Researcher: The target is a bacterial HNH endonuclease signature motif containing protein.

Target sequence: MRSKNKPAPTKAEKAHADRLASMACVVCGSPGPSTVHHIKQRSFWYCVPLCQDCHQGPMLGIHGQKRAWTLAKMDETDALAATIERLNG

Starting minibinder: SDDDDDLDIDEIERKVEANPFYLIGQLKKMRERRKKGKLRRKLKKLLRKYVPAIIKAIQEEQARRRRRQ

Modelled complex:
């Protein structure tokens, strides 16, 4: 089996992901390093930095009950906007 | 005016196309003022459409800043 036709990330895409991983979580503000959550699995540009709880936590995380996101009143697009604001300074 | 009555969708899209940093500024204003409604939803749709272009513009501006040092 082959799962995917997705090519490996370019140097620019990997550098972008590494920069996001050095940031604090955009949902709760927990200092980094963060995990990198892909909003679109095929694109490195649609990524946001999340602490483990806001990413994978069964209660708090986007893949679980999303309680951290509900408390912050954020969806994934809000997190993407906040991430881009940080990149722009 | 930058209030909630600026709902000229075509003008907003033209401004974003001309300057992706306009979109970043507008979304920051919406968040700081906690605005909701049709404008916020439209701006979020435009963000998802233009993310690669916005990131490229940021990277180019950062390269320009390095040259000015």
């Amino acid at each position: 089996m082959r799962s995917k036709n997705k090519p490996a990330p370019t140097k620019a895409e990997k550098a972008h992901a590494d920069r996001l991983a050095s940031m604090a979580c955009v949902v709760c503000g927990s200092p980094g390093p963060s995990t990198v959550h892909h909003i679109k699995q095929r694109s490195f540009w649609y990524c946001v930095p999340l602490c483990q709880d806001c990413h994978q936590g069964p209660m708090l995380g986007i893949h679980g009950q999303k309680r951290a996101w509900t408390l912050a009143k954020m969806d994934e697009t809000d997190a993407l906007a906040a991430t881009i604001e940080r990149l722009n300074g | 005016s930058d209030d909630d009555d600026d709902l000229d969708i075509d003008e907003i899209e033209r401004k974003v196309e001309a300057n992706p940093f306009y979109l970043i500024g507008q979304l920051k204003k919406m968040r700081e003022r906690r605005k909701k409604g049709k404008l916020r939803r439209k701006l979020k749709k435009l963000l998802r459409k233009y993310v690669p272009a916005i990131i490229k513009a940021i990277q180019e501006e950062q390269a320009r800043r390095r040259r000015r040092q």

All structures and binding effects here are computer predictions, not measurements.

What does the binder mutation F21W do?

Modeller: F21, in helix 2, rests against the target's N88. Tryptophan there is expected to hurt. The larger ring reaches target I84 as well as N88, so the contacts alone don't explain the loss.

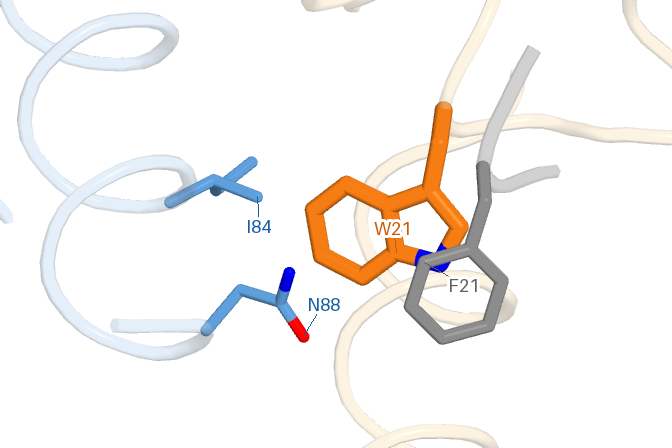
F21W beside target I84 and N88, with the old side chain gray, the new one orange and target residues blue. The close-ups each come from a single predicted structure, whose polar contacts are dashed; the text follows the consensus of the predictions, so the two can differ.

Researcher: What about I24Y with K44M?

Modeller: Binder I24 touches target I84 and E85, while K44, in helix 3, lies against T77 and forms salt bridges with D75 and D78. The pair scores below the template, still the starting design. Tyrosine adds target N88, but methionine keeps only T77, and the lost charge pairing may be the cost.

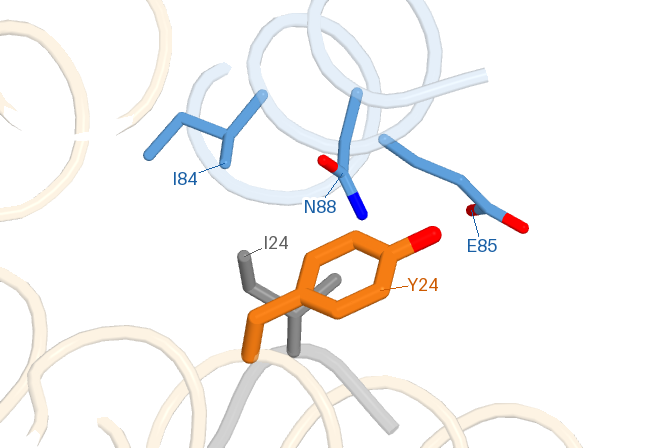
I24Y with target I84, E85 and N88.

Researcher: And K44S together with I58K?

Modeller: K44 pairs with those target aspartates, and I58, further along helix 3, covers target L87 and N88. This is a poorer predicted binder. Serine hydrogen-bonds to T77 and the new lysine to N88, which probably cannot make up for K44's salt bridges and a hydrophobic side chain.

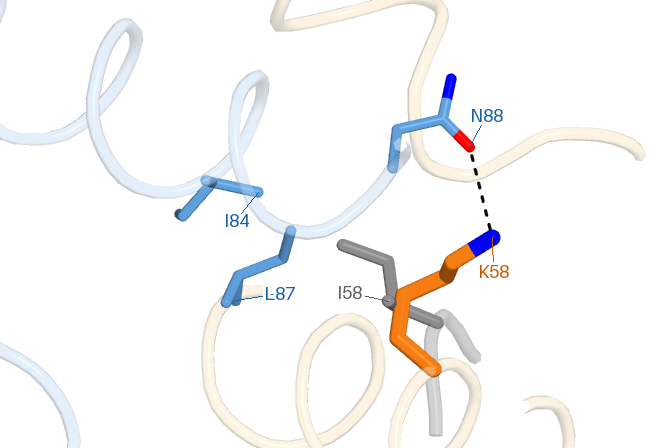
I58K near target I84, L87 and N88.

Researcher: How does K28L fare?

Modeller: K28, in helix 2, leans on target E85. Leucine is inferior by the score. It touches target A82 and E85, but binder R31 loses its salt bridge to E85, suggesting that this acidic spot prefers a positive partner.

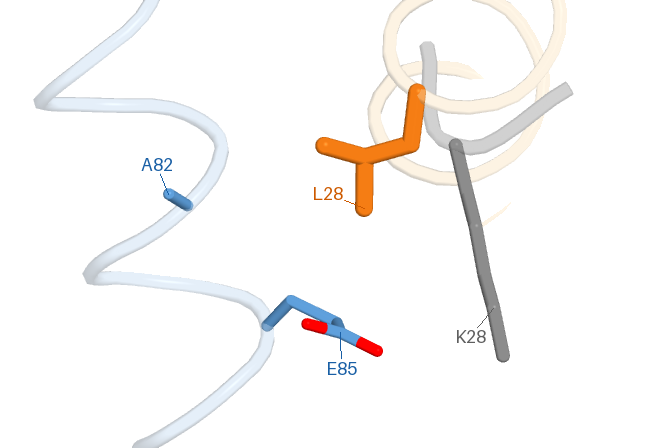
K28L alongside target A82 and E85.

Researcher: Suppose F21M is paired with Q62L?

Modeller: F21 meets target N88, and Q62, late in helix 3, hydrogen-bonds to the backbone of target L87. The result is about level with the template, which stays. Methionine still meets N88, while leucine trades the hydrogen bond for contact with target R19, so gains and losses may cancel.

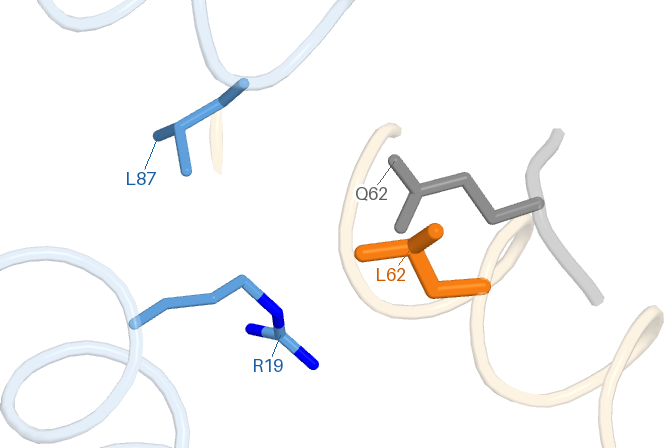
Q62L with target R19 and L87.

Researcher: What happens with K49E and I58D?

Modeller: K49, in helix 3, only grazes target Y46, whereas I58 sits on L87 and N88. These mutations are expected to hurt badly. Glutamate finds no lasting contact, and aspartate leaves L87 and N88 for a salt bridge with target R19. Binder Q62 also loses its bond to L87. A new charge pair seems a poor exchange for that packing.

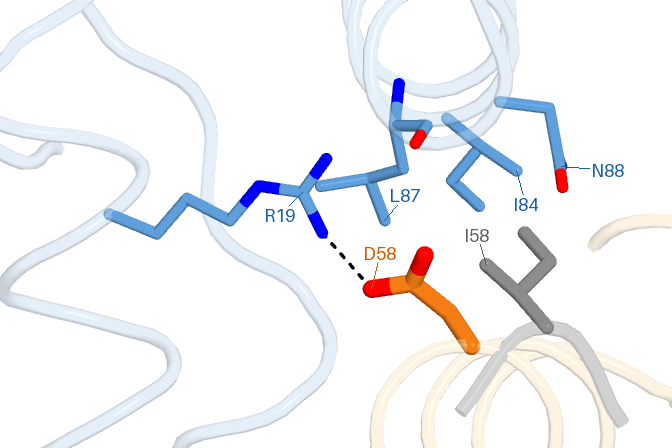
I58D among target R19, I84, L87 and N88.

Researcher: The next step combines V51M and I54K.

Modeller: In the middle of helix 3, V51 nestles among target W45, Y46, L80 and I84, and I54 just brushes I84. The variant scores far below the template. It has no reliably predicted binding arrangement, so new contacts are unknown. Methionine may crowd this hydrophobic patch, or lysine may bring charge too close.

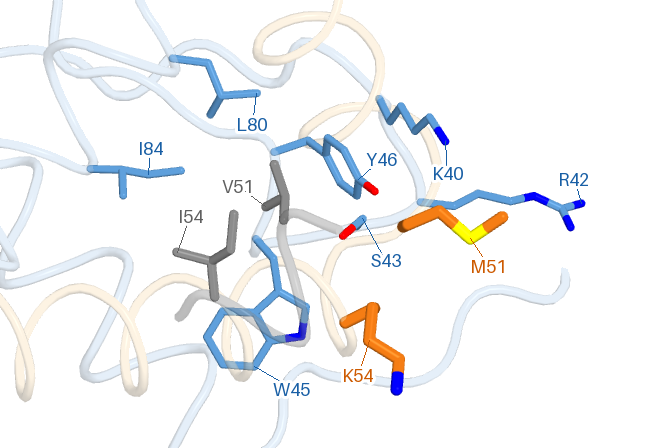
V51M and I54K laid onto the template's pose, with target residues including W45, Y46, L80 and I84.

Researcher: And I58V alone?

Modeller: I58 contacts target L87 and N88, and shortening it leaves predicted binding essentially unchanged. Valine keeps both contacts, so a smaller hydrophobic residue appears sufficient. The template retains isoleucine.

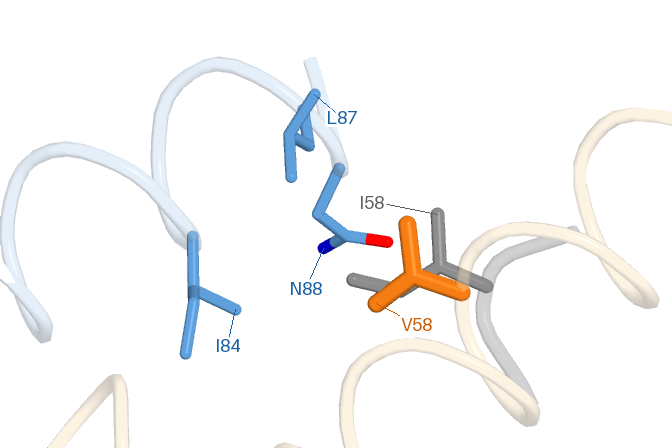
I58V beside target I84, L87 and N88.

Researcher: What of P52T with I58N?

Modeller: P52, in helix 3, lies against target W45 and Y46, and I58 against L87 and N88. This is a much poorer predicted binder. Threonine holds only W45, asparagine only L87, and binder Q62's bond to L87 disappears. Polar replacements probably weaken packing, though their separate effects are unknown.

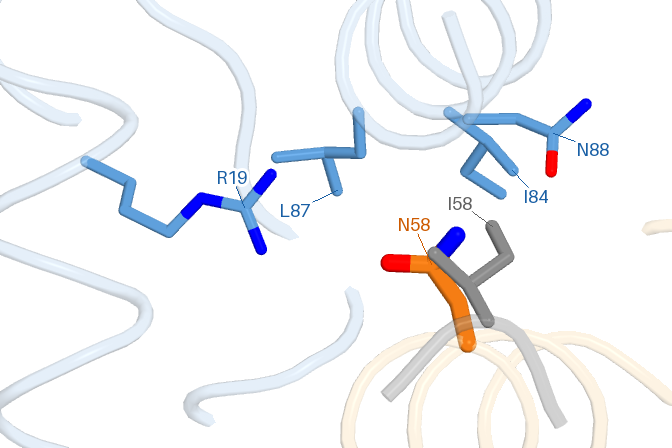
I58N with target R19, I84, L87 and N88.

Researcher: What does R48L do?

Modeller: R48, in helix 3, touches and hydrogen-bonds to target T77, and its backbone bonds to target Y46. Leucine is expected to help, and this design becomes the template. The backbone bond and T77 packing survive, while the hydrogen bond to T77 goes. A compact nonpolar side chain plausibly fits here without the cost of partly burying a charge.

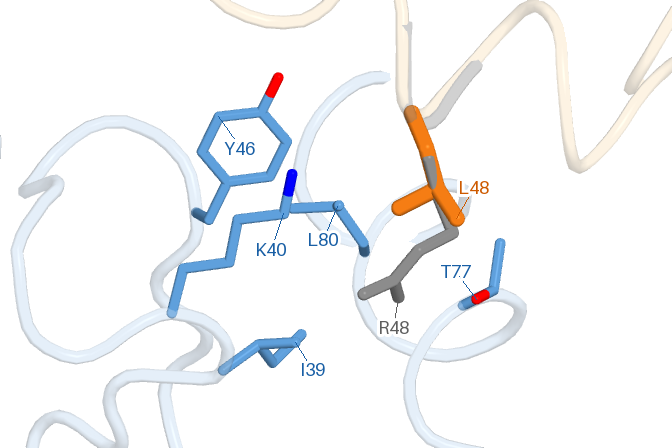
R48L amid target I39, K40, Y46, T77 and L80.

Researcher: From there, how about L48Y and I55Y?

Modeller: L48 has those Y46 and T77 contacts, and I55, two turns along, rests on target H16 and W45. The pair is far inferior by the score. Binder Y48 adds target I39 and K40, and Y55 adds I84 and L87, but binder P52 loses W45 and I58 loses L87. The bulky rings may displace their neighbours.

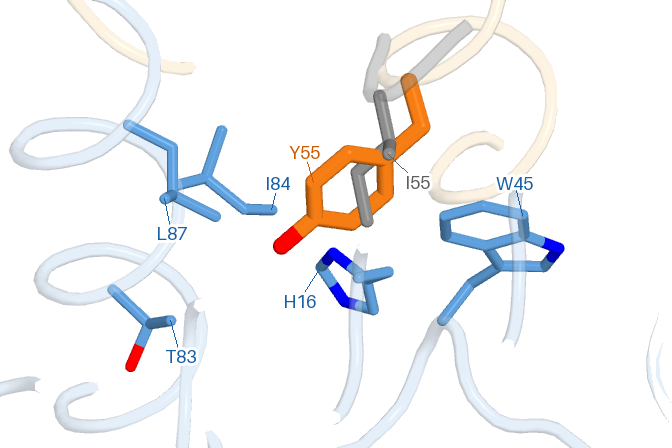
I55Y with target H16, W45, T83, I84 and L87.

Researcher: And K49I plus P52I?

Modeller: Binder K49 scarcely reaches target Y46, while P52 sits against both W45 and Y46. This step scores well below the template, and its position on the target cannot be predicted with confidence. Proline's compact ring may suit those aromatics, although neither mutation of P52 comes alone.

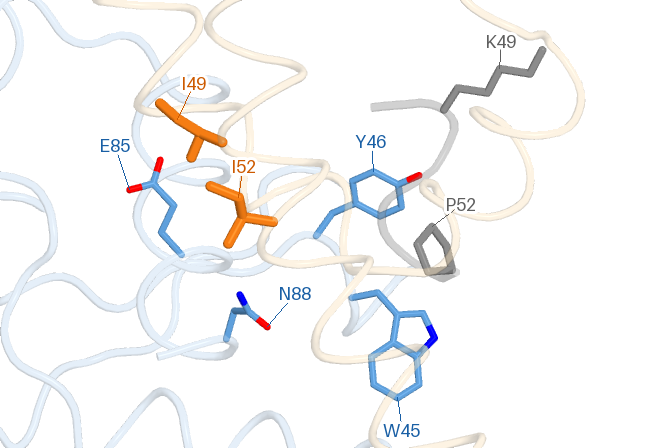
P52I and K49I laid onto the template's pose, with target W45, Y46, E85 and N88.

Researcher: What comes of I24S with K28R?

Modeller: In this template I24 touches target I84 and N88, and K28 hardly meets E85. The variant is a better predicted binder, and both mutations carry forward. Serine fits against target A81, I84 and E85. That glutamate now takes hydrogen bonds from binder S24 and the G25 backbone, and a salt bridge from R28 instead of R31. Binder F21 gains target I84 and L87. Helix 2 may be settling closer, but neither mutation can be credited alone.

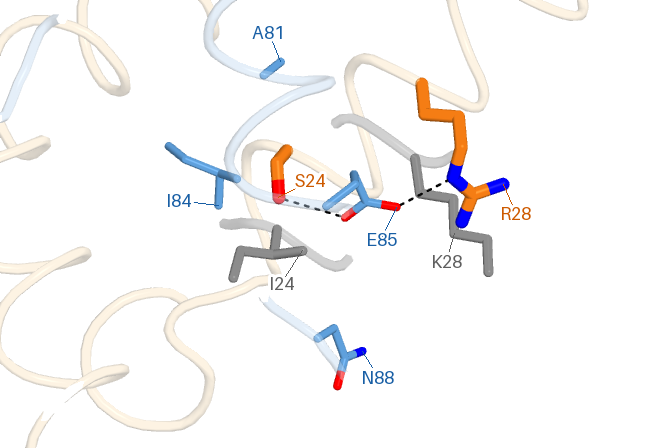
I24S and K28R with target A81, I84, E85 and N88.

Researcher: How does Q62H compare?

Modeller: Q62 now hydrogen-bonds to target R19 and the L87 backbone. Histidine scores about the same and is not kept. It makes both bonds too, which probably explains the tie.

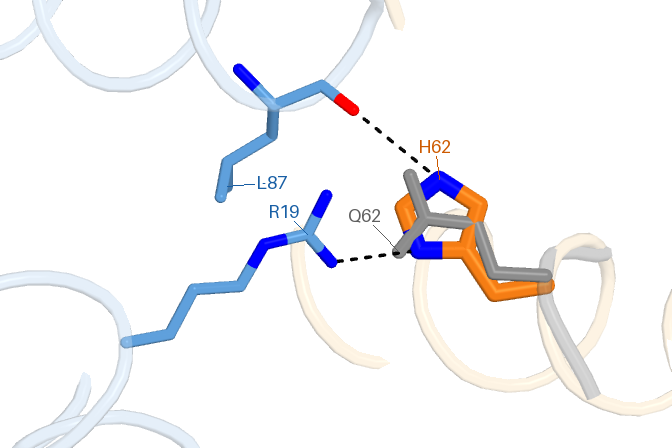
Q62H near target R19 and L87.

Researcher: And F21L?

Modeller: F21 now spans target I84, L87 and N88. Leucine is expected to hurt. It only skims N88, and binder S24 loses its A81 and I84 contacts and its bond to E85. The phenyl ring's reach may help seat this part of helix 2.

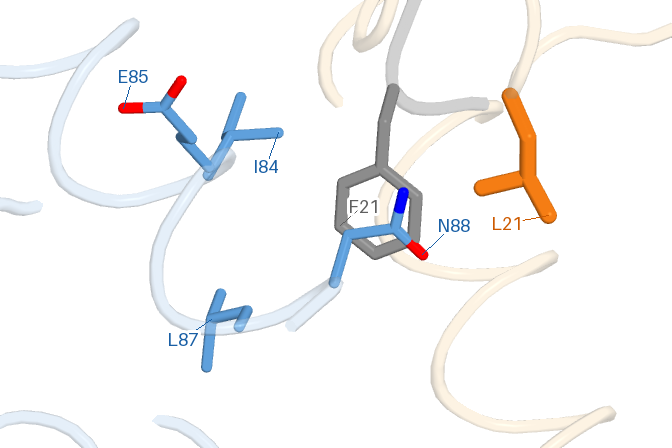
F21L with target I84, E85, L87 and N88.

Researcher: What about S24N and V51L?

Modeller: Binder S24 lies against target A81, I84 and E85, and V51 against W45, Y46 and L80. Together the mutations score far below the template. Asparagine keeps only E85, bonding to its backbone, and leucine swaps L80 for I84. Binder F21 and G25 also lose contacts, so either larger side chain could be disturbing a close fit.

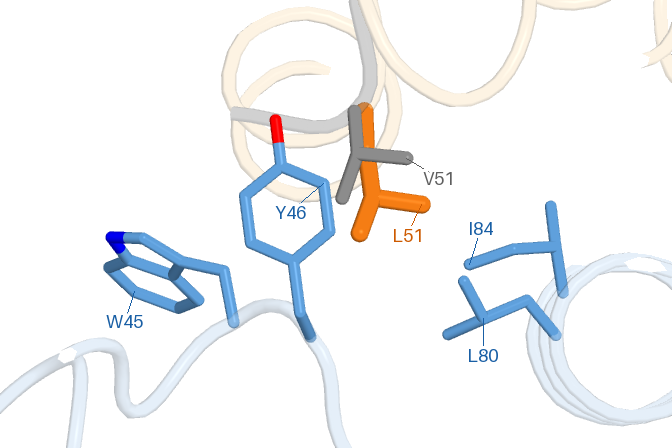
V51L among target W45, Y46, L80 and I84.

Researcher: What is the effect of E61Q?

Modeller: E61, in helix 3, has no persistent contact with the target. Predicted binding hardly moves, and the template stands. Glutamine makes no contact either, so this charge seems unimportant to the interface.

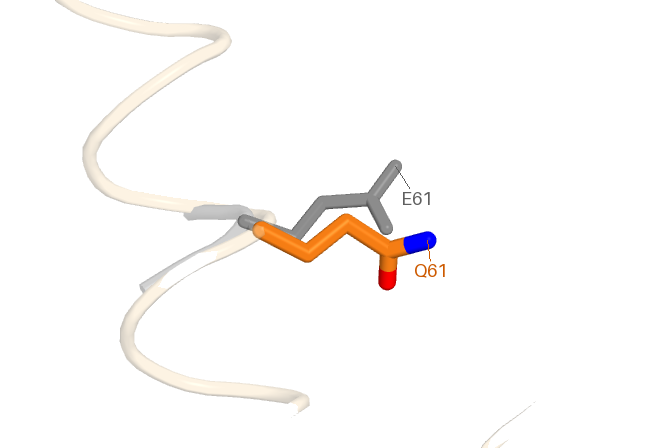
E61Q, with no target residue close enough to draw.

Researcher: And of K29A?

Modeller: K29, in helix 2, lacks a steady partner on the target. Alanine is roughly equal by the score and is not adopted. It too stays clear of the target, which likely explains the tolerance.

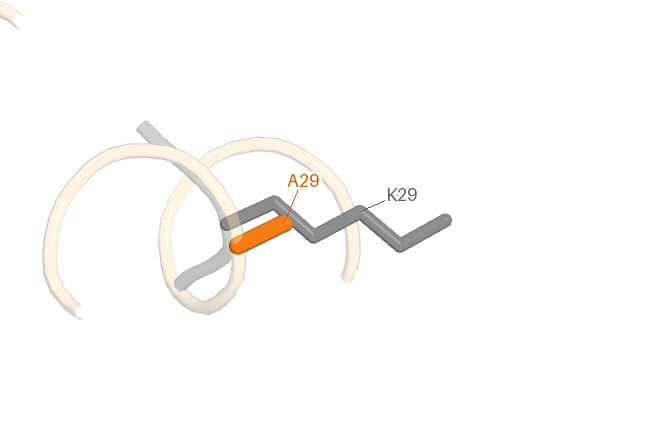
K29A, with no target residue within drawing range.

Researcher: How do S24V and G25K fare?

Modeller: Binder S24 touches target A81, I84 and E85, and both it and the G25 backbone hydrogen-bond to E85. This is a far poorer predicted binder. Valine merely touches E85, lysine finds no stable partner, and binder F21 loses I84 and L87. Added bulk and the missing hydroxyl probably undo the close approach to E85.

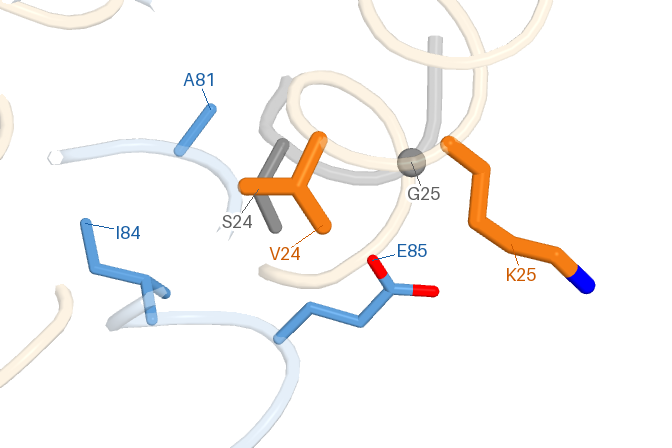
S24V and G25K beside target A81, I84 and E85.

Researcher: Which design is best overall?

Modeller: The one carrying I24S, K28R and R48L. It scores far above the start, and its interface is confidently predicted.

Final sequence: SDDDDDLDIDEIERKVEANPFYLSGQLRKMRERRKKGKLRRKLKKLLLKYVPAIIKAIQEEQARRRRRQ

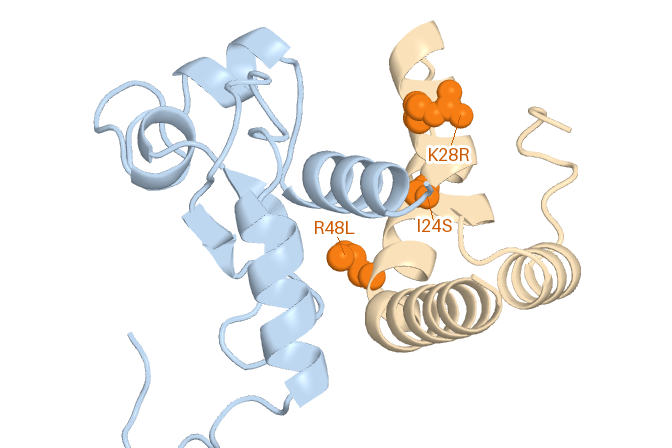
The final complex, with the target pale blue, the binder pale orange and side chains that differ from the start as orange spheres.

Researcher: So what does this target want from a binder?

Modeller: The predictions favor compact hydrophobic side chains along helix 3: leucine at 48 against target Y46 and T77, V51 and P52 against W45 and Y46, I55 against H16 and W45, and isoleucine or valine at 58 against L87. The evidence for 51, 52 and 55 comes only from paired mutations.

On helix 2, they favor phenylalanine at 21 over target I84, L87 and N88, with the small S24 and G25 and the positive R28 gathered around target E85. Binder R40 and K44 supply positive charge to the target's D75 and D78 patch. Position 62 accepts glutamine or histidine, and 29 and 61 tolerate the neutral replacements tried.

The predictions argue against extra bulk at 24, 25, 51 or 55, polar or charged residues at 58, replacing P52, and removing the positive charge at 28 or 44. Added contacts are no guarantee of better predicted binding, especially when neighbouring residues lose theirs.